Designing a minibinder against the bacterial toxin HicA

The binder covers a largely helical surface of HicA, where methionine, leucine and phenylalanine side chains form a nonpolar patch bordered by charged and polar residues. All structures and outcomes here are computed predictions, and none comes from an assay.

Target sequence: MAGLMKILAKMKNEPANVRFSELVKICTHFFGKPRFSSSSHMIFKTPWHGDPRVNIQNSNGKAKTYQVKQVLTALEQLNNAKSMLDHEN

Starting binder, 94 residues: DLDTSLFIIMIMLRILVDFFRNDRPPDAEELRDMREILKRELRELRERLRNSNNEEERAIIRIYIRKLQRIIREIDRKLAEAEEEEEEEEEEED

Modelled complex:
């Protein structure tokens, strides 16, 4: 669990240095098993239709910076859709 | 840029709350790692609060500082319990 928090801090501070395996861990935790998985990319289901989509690609062991930012946007939408902020105290 | 930082902190807090509710609580090493991450975020928010002149921004930052302080205190309580158990084991060996 501390590992996920470390990855989130990295996505915030150094999005260009996020490894593909790190982004996979984040996506798997929040979106579950990928609907498609290969050595070069993975696609995750979202509870909404359309954008943002959660597609990530392996670029020589690293995640693409724009996909790291897309995942952060998807995490925001996931959190807002569940109204998790309204239930936390 | 503030919005992104606050969102990341909120996600971290969500992970922690869910983790504490599971059947497998974190061990002392994991608790220490979590605490250090949160203390770093707290220091960054305190610095940002010191430099902010925007009342809306300041109010939001104070809310997140309070949330971080509360969860860090909970982590400290769990660590104290784990350290007390370790001390009792060492005394029994002597």
């Amino acid at each position: 669990m501390a590992g996920l928090m470390k990855i989130l801090a990295k996505m915030k501070n150094e999005p260009a240095n996020v490894r593909f395996s790190e982004l996979v861990k984040i996506c798997t935790h929040f979106f579950g098993k990928p609907r498609f998985s290969s050595s070069s990319h993975m696609i995750f289901k979202t509870p909404w239709h359309g954008d943002p989509r959660v597609n990530i690609q392996n670029s020589n062991g690293k995640a693409k910076t724009y996909q790291v930012k897309q995942v952060l946007t998807a995490l925001e939408q996931l959190n807002n859709a569940k109204s998790m902020l309204d239930h936390e105290n | 840029d503030l919005d992104t930082s606050l969102f990341i902190i909120m996600i971290m807090l969500r992970i922690l709350v869910d983790f504490f509710r599971n059947d497998r609580p974190p061990d002392a090493e994991e608790l220490r790692d979590m605490r250090e991450i949160l203390k770093r975020e707290l220091r960054e928010l305190r610095e940002r609060l010191r430099n902010s002149n925007n009342e809306e921004e300041r109010a939001i930052i104070r809310i997140y500082i309070r949330k971080l302080q509360r969860i860090i205190r909970e982590i400290d309580r769990k660590l104290a319990e784990a350290e007390e158990e370790e001390e009792e084991e060492e005394e029994e060996e002597d």

The binder meets HicA with its first and second helices. Each round mutates the running best binder and is compared with it.

Q: Binder Glu30 hydrogen-bonds to the backbone of target Met1 and Ala2, while Lys67, in the third helix, has no steady contact. What does p.Glu30Gln/p.Lys67Ile do?

A: Predicted affinity decreases, and the variant cannot be placed reliably. Losing a negative charge near the target's amino terminus may matter, but neither mutation is tested alone.

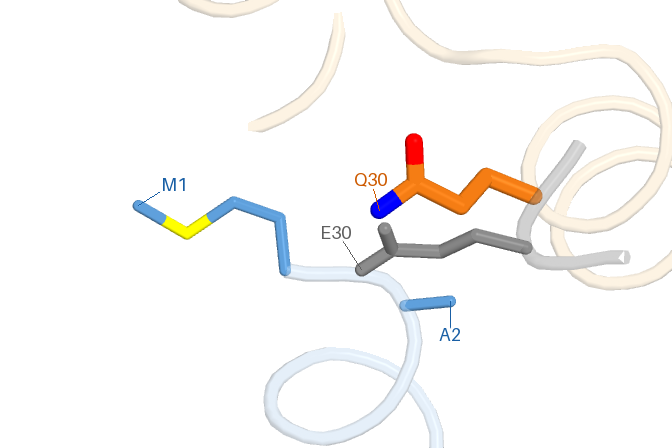
Binder p.Glu30Gln near target Met1 and Ala2, with the old side chain gray, the new one orange and target residues blue. Only one of the repeated predictions is pictured each time, with dashes for its possible hydrogen bonds; the text goes by what most predictions agree on, which may be fewer bonds.

Q: Binder Met10 rests against target Asn79, and binder Glu41 forms a salt bridge with target Lys12. How does p.Met10Pro/p.Glu41Tyr fare?

A: It is less likely to bind, by the model, and its position is uncertain. Proline may disrupt the first helix, and tyrosine cannot form the salt bridge.

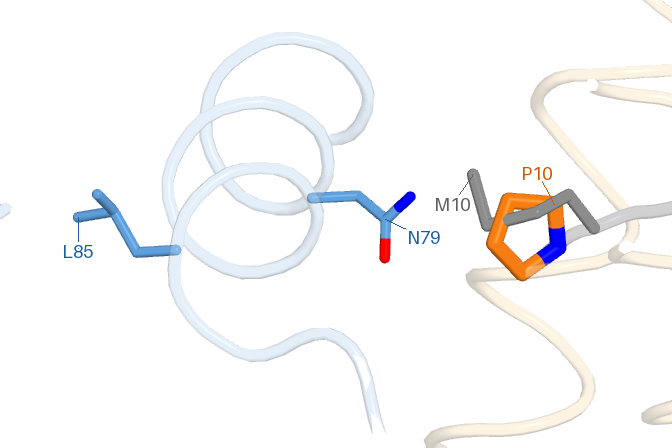
Binder p.Met10Pro with target Asn79 and Leu85.

Q: Binder Ile8 touches target Leu8 and Lys12, and binder Ile37 touches target Met5 and Lys6. What follows from p.Ile8Val/p.Ile37Tyr?

A: Predicted affinity is lower. No dependable complex emerges, though tyrosine may be too bulky to lie against the target helix.

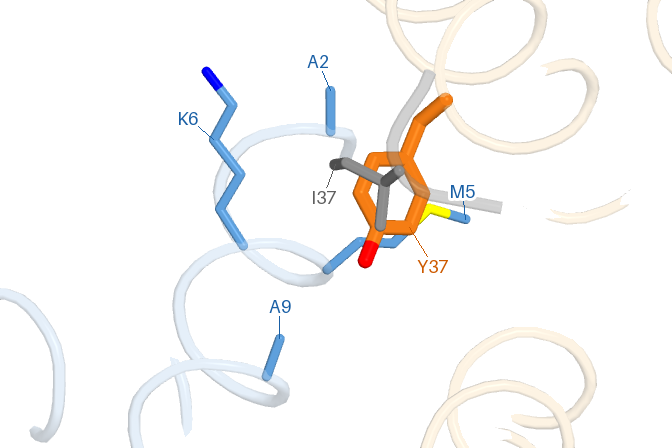
Binder p.Ile37Tyr with target Ala2, Met5, Lys6 and Ala9.

Q: Binder Ile15, in the first helix, sits against target Met1, Leu4 and Phe30. What about p.Ile15Leu?

A: Predicted affinity increases, making this the running best. Leu15 touches target Met1, His29 and Phe30. Leucine branches farther from the backbone than isoleucine, which may suit both the helix and this patch.

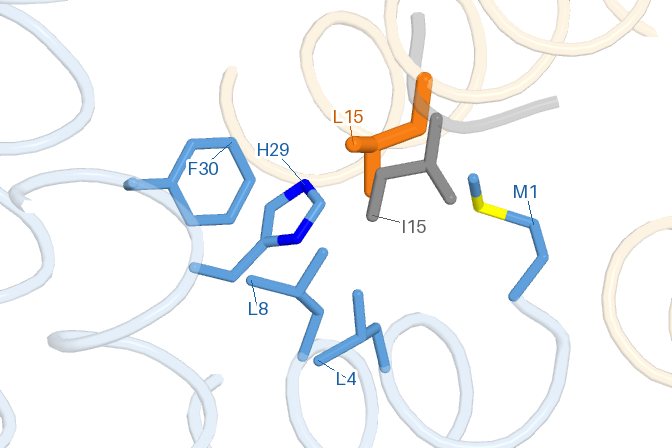
Binder p.Ile15Leu with target Met1, Leu4, Leu8, His29 and Phe30.

Q: On the same helix, Phe7 now contacts target Glu76, and Ile11 contacts target Leu8, Phe30 and Leu75. What does p.Phe7Leu/p.Ile11Leu do?

A: Predicted affinity is much higher, and both mutations are carried forward. The leucines keep the same partners, and binder Thr4 gains contact with target Lys12. The helix may settle more snugly, though neither mutation can be credited separately.

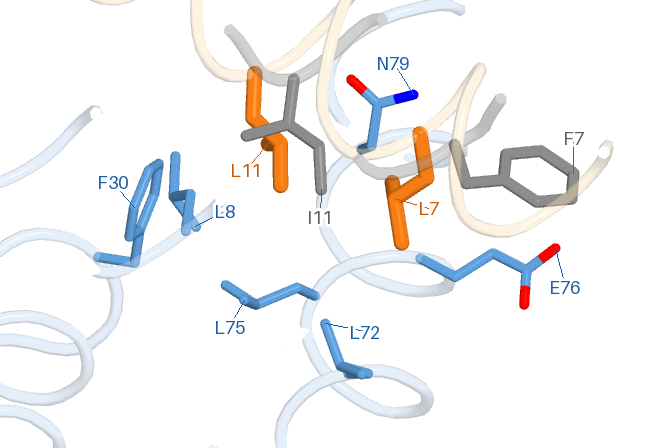
Binder p.Phe7Leu/p.Ile11Leu with target Leu8, Phe30, Leu75 and Glu76.

Q: In the binder's second helix, Met34 touches target Met1, Ala2 and Met5, and Leu38 also meets that Met5. How does p.Met34Lys/p.Leu38Ile compare?

A: Predicted affinity decreases sharply, with no trustworthy placement. Lysine probably brings charge into a nonpolar contact, and isoleucine may fit differently beside it.

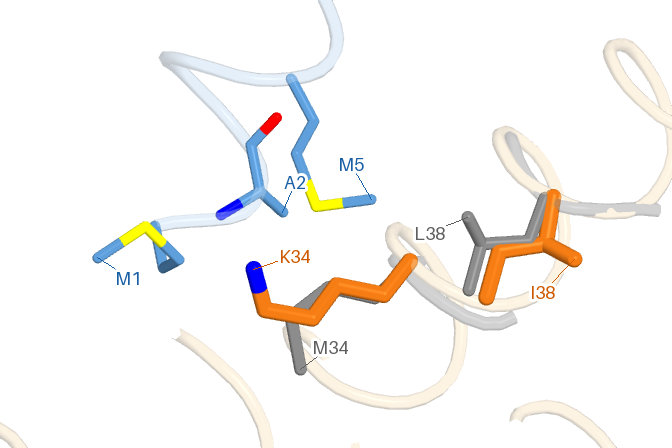
Binder p.Met34Lys/p.Leu38Ile, laid onto the earlier design's pose, with target Met1, Ala2 and Met5.

Q: Binder Ile8 lies against target Leu8 and Lys12. What happens with p.Ile8Val alone?

A: Predicted affinity is about the same, so Ile8 stays. Valine keeps the same contacts, suggesting that the extra carbon matters little and that tyrosine was the likelier problem in round three.

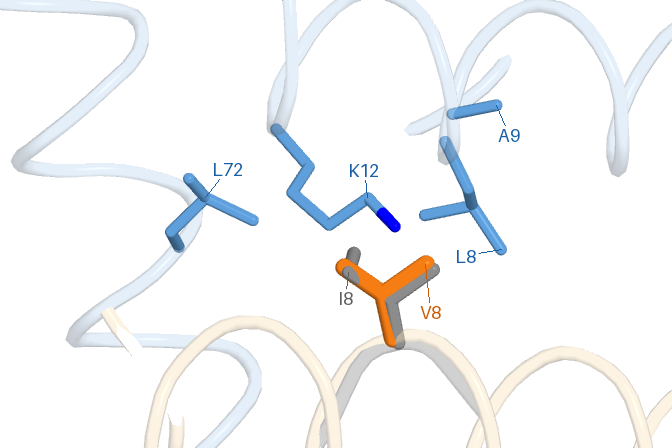
Binder p.Ile8Val with target Leu8, Ala9, Lys12 and Leu72.

Q: Binder Leu7 touches target Glu76, while binder Met12 lies across target Met5, Leu8 and Ala9. What comes of p.Leu7Ser/p.Met12Val?

A: The pair is expected to hurt greatly. The arrangement of the complex is uncertain, but both replacements are smaller and may leave gaps.

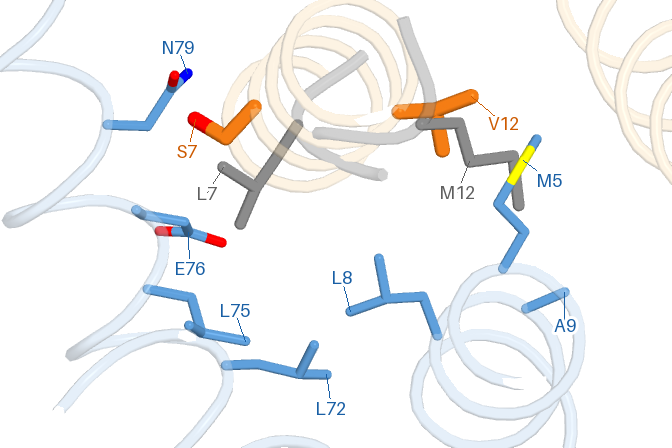
Binder p.Leu7Ser/p.Met12Val with target Met5, Leu8, Ala9 and Glu76.

Q: Binder Met12 and Leu38 reach target Met5 from different helices. What is the effect of p.Met12Tyr/p.Leu38Tyr?

A: The variant is far less likely to bind, by the model, and finds no convincing position. The rings may crowd the space around target Met5 or bury their hydroxyl groups without partners.

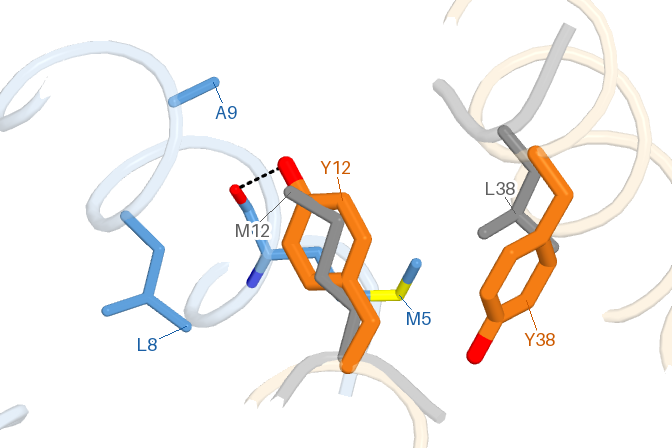
Binder p.Met12Tyr/p.Leu38Tyr with target Met5, Leu8 and Ala9.

Q: Binder Leu7 leans on target Glu76. How does p.Leu7Trp fare?

A: Predicted affinity is much lower. Tryptophan touches target Leu72, Leu75 and Glu76, hydrogen-bonding to the last, and binder Leu11 reaches target Asn79. However, binder Thr4 loses target Lys12, binder Ile8 loses target Leu8, and binder Glu30 loses its bond to the backbone of target Ala2. The large ring probably shifts the binder, so local gains cost contacts elsewhere.

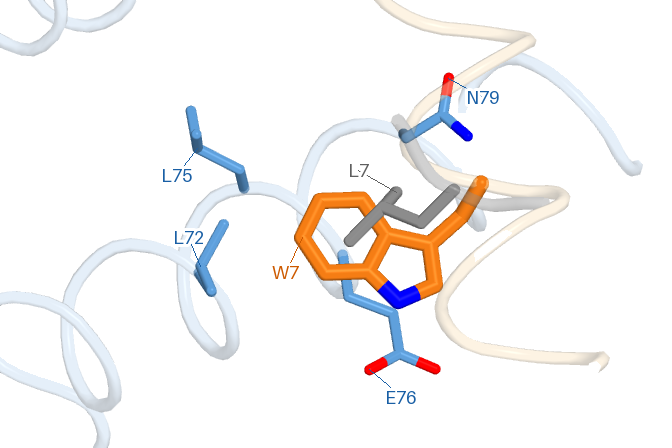
Binder p.Leu7Trp with target Leu72, Leu75, Glu76 and Asn79.

Q: Binder Met12 covers target Met5, Leu8 and Ala9, and binder Glu41 pairs with target Lys12. What about p.Met12Leu/p.Glu41Tyr?

A: Predicted affinity decreases steeply, leaving no reliable structure to inspect. Branched leucine may fit less well than flexible methionine, the missing salt bridge may matter, or both.

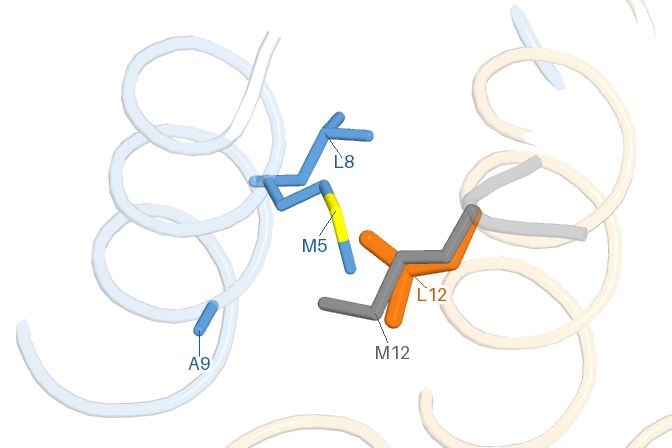
Binder p.Met12Leu with target Met5, Leu8 and Ala9.

Q: Binder Phe19 rests on target Met1, and binder Glu41 has its salt bridge to target Lys12. What does p.Phe19Glu/p.Glu41Leu do?

A: It is expected to hurt substantially. Glu19 still touches target Met1, but Leu41 only grazes target Lys12. Likely costs are a charge beside nonpolar methionine and the lost salt bridge.

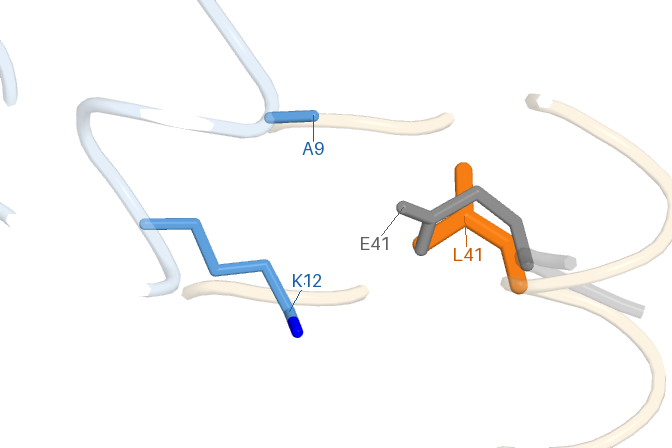
Binder p.Glu41Leu with target Ala9 and Lys12.

Q: In the binder's first helix, Leu16 touches target Met5, while Asp18 has no lasting contact. What follows from p.Leu16Val/p.Asp18Glu?

A: Predicted affinity is higher, and both mutations join the running best. Val16 keeps contact with target Met5, which binder Leu15 now also reaches, and Glu18 hydrogen-bonds to target His29. Glutamate's longer reach, repacking around the smaller valine, or both may explain the gain.

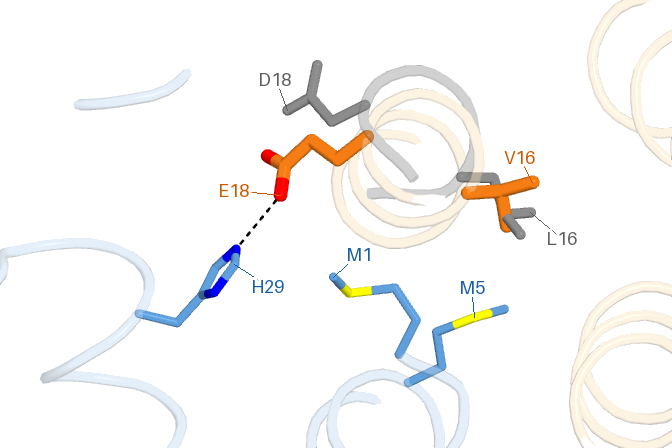
Binder p.Leu16Val/p.Asp18Glu with target Met1, Met5 and His29.

Q: Binder Ile8 meets target Leu8 and Lys12, whereas Asp94, at the binder's tail, has no steady partner on HicA. How does p.Ile8Val/p.Asp94Gln compare?

A: Predicted affinity is essentially unchanged, and neither mutation is kept. Valine preserves the contacts and Gln94 gains none, which probably explains the tie.

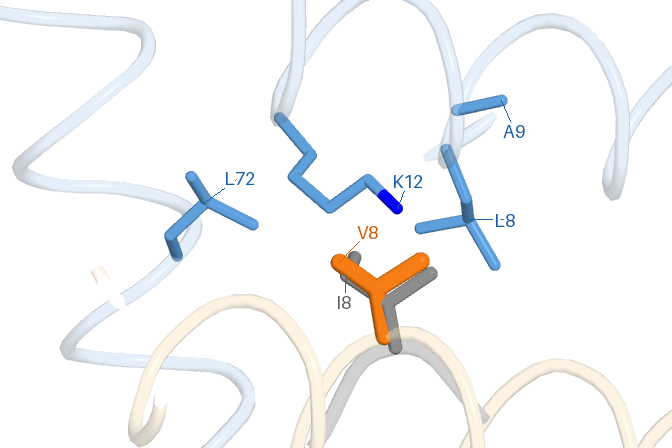
Binder p.Ile8Val beside target Leu8, Ala9, Lys12 and Leu72.

Q: Binder Glu44 forms a salt bridge with target Lys12, which binder Ile8 also touches. What comes of p.Ile8Val/p.Glu44Gln?

A: Predicted affinity holds roughly level, so the running best stands. Valine keeps its partners, and Gln44 hydrogen-bonds to target Lys12, suggesting that a neutral polar group suffices here.

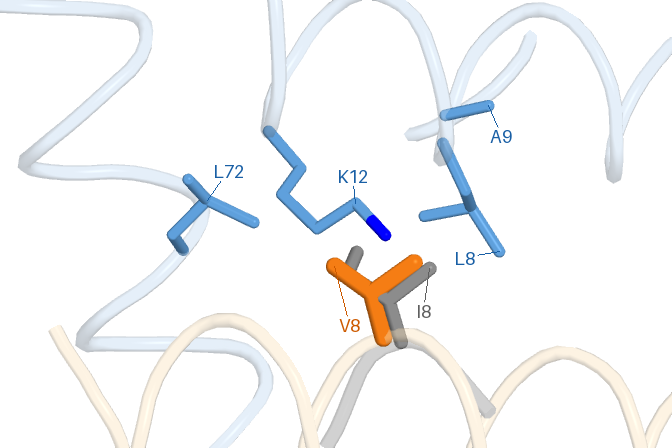
Binder p.Ile8Val near target Leu8, Ala9, Lys12 and Leu72.

Q: Binder Met12 spans target Met5, Leu8 and Ala9, and binder Asp33 forms a salt bridge with target Lys6. What does p.Met12Trp/p.Asp33Leu do?

A: The variant is much less likely to bind, by the model. Trp12 keeps those partners and hydrogen-bonds to the backbone of target Met5, but binder Leu15 loses contact with that methionine. Leu33 touches target Ala2, and the salt bridge is gone. Crowding, the lost charge pair, or both could be responsible.

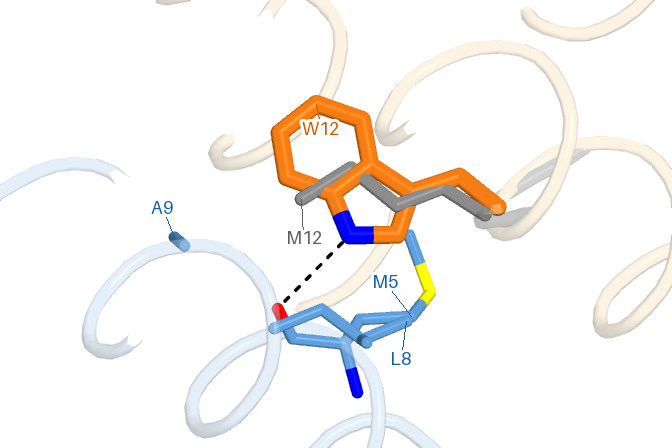
Binder p.Met12Trp with target Met5, Leu8 and Ala9.

The overall best design is p.Phe7Leu/p.Ile11Leu/p.Ile15Leu/p.Leu16Val/p.Asp18Glu. Its predicted affinity is much higher than the starting binder's, and its interface is modelled with confidence.

Final sequence: DLDTSLLIIMLMLRLVVEFFRNDRPPDAEELRDMREILKRELRELRERLRNSNNEEERAIIRIYIRKLQRIIREIDRKLAEAEEEEEEEEEEED

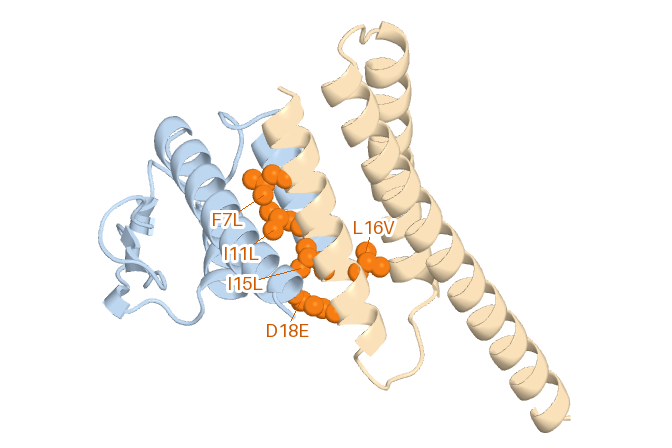
The whole final complex, with the target pale blue, the binder pale orange and side chains that differ from the start as orange spheres.

The predictions favor medium-sized nonpolar side chains along the binder's first helix: leucine at 7 beside target Glu76, leucines at 11 and 15 against target Phe30, and isoleucine or valine at 8. Binder Met12, Val16, Met34, Ile37 and Leu38 surround target Met5, while binder Phe19 covers target Met1. Every replacement of binder Met12 comes with much lower predicted affinity, though always alongside another mutation.

Around this core, the favored design has acidic side chains: Glu18 for target His29, Glu30 for the target's amino-terminal backbone, Asp33 for target Lys6, and Glu41 and Glu44 for target Lys12, with glutamine tolerated at 44. The predictions argue directly against tryptophan at binder position 7. Less directly, through paired mutations, they discourage proline in the first helix, new charges or bulky rings in the nonpolar core, and giving up the salt bridges at 33 and 41.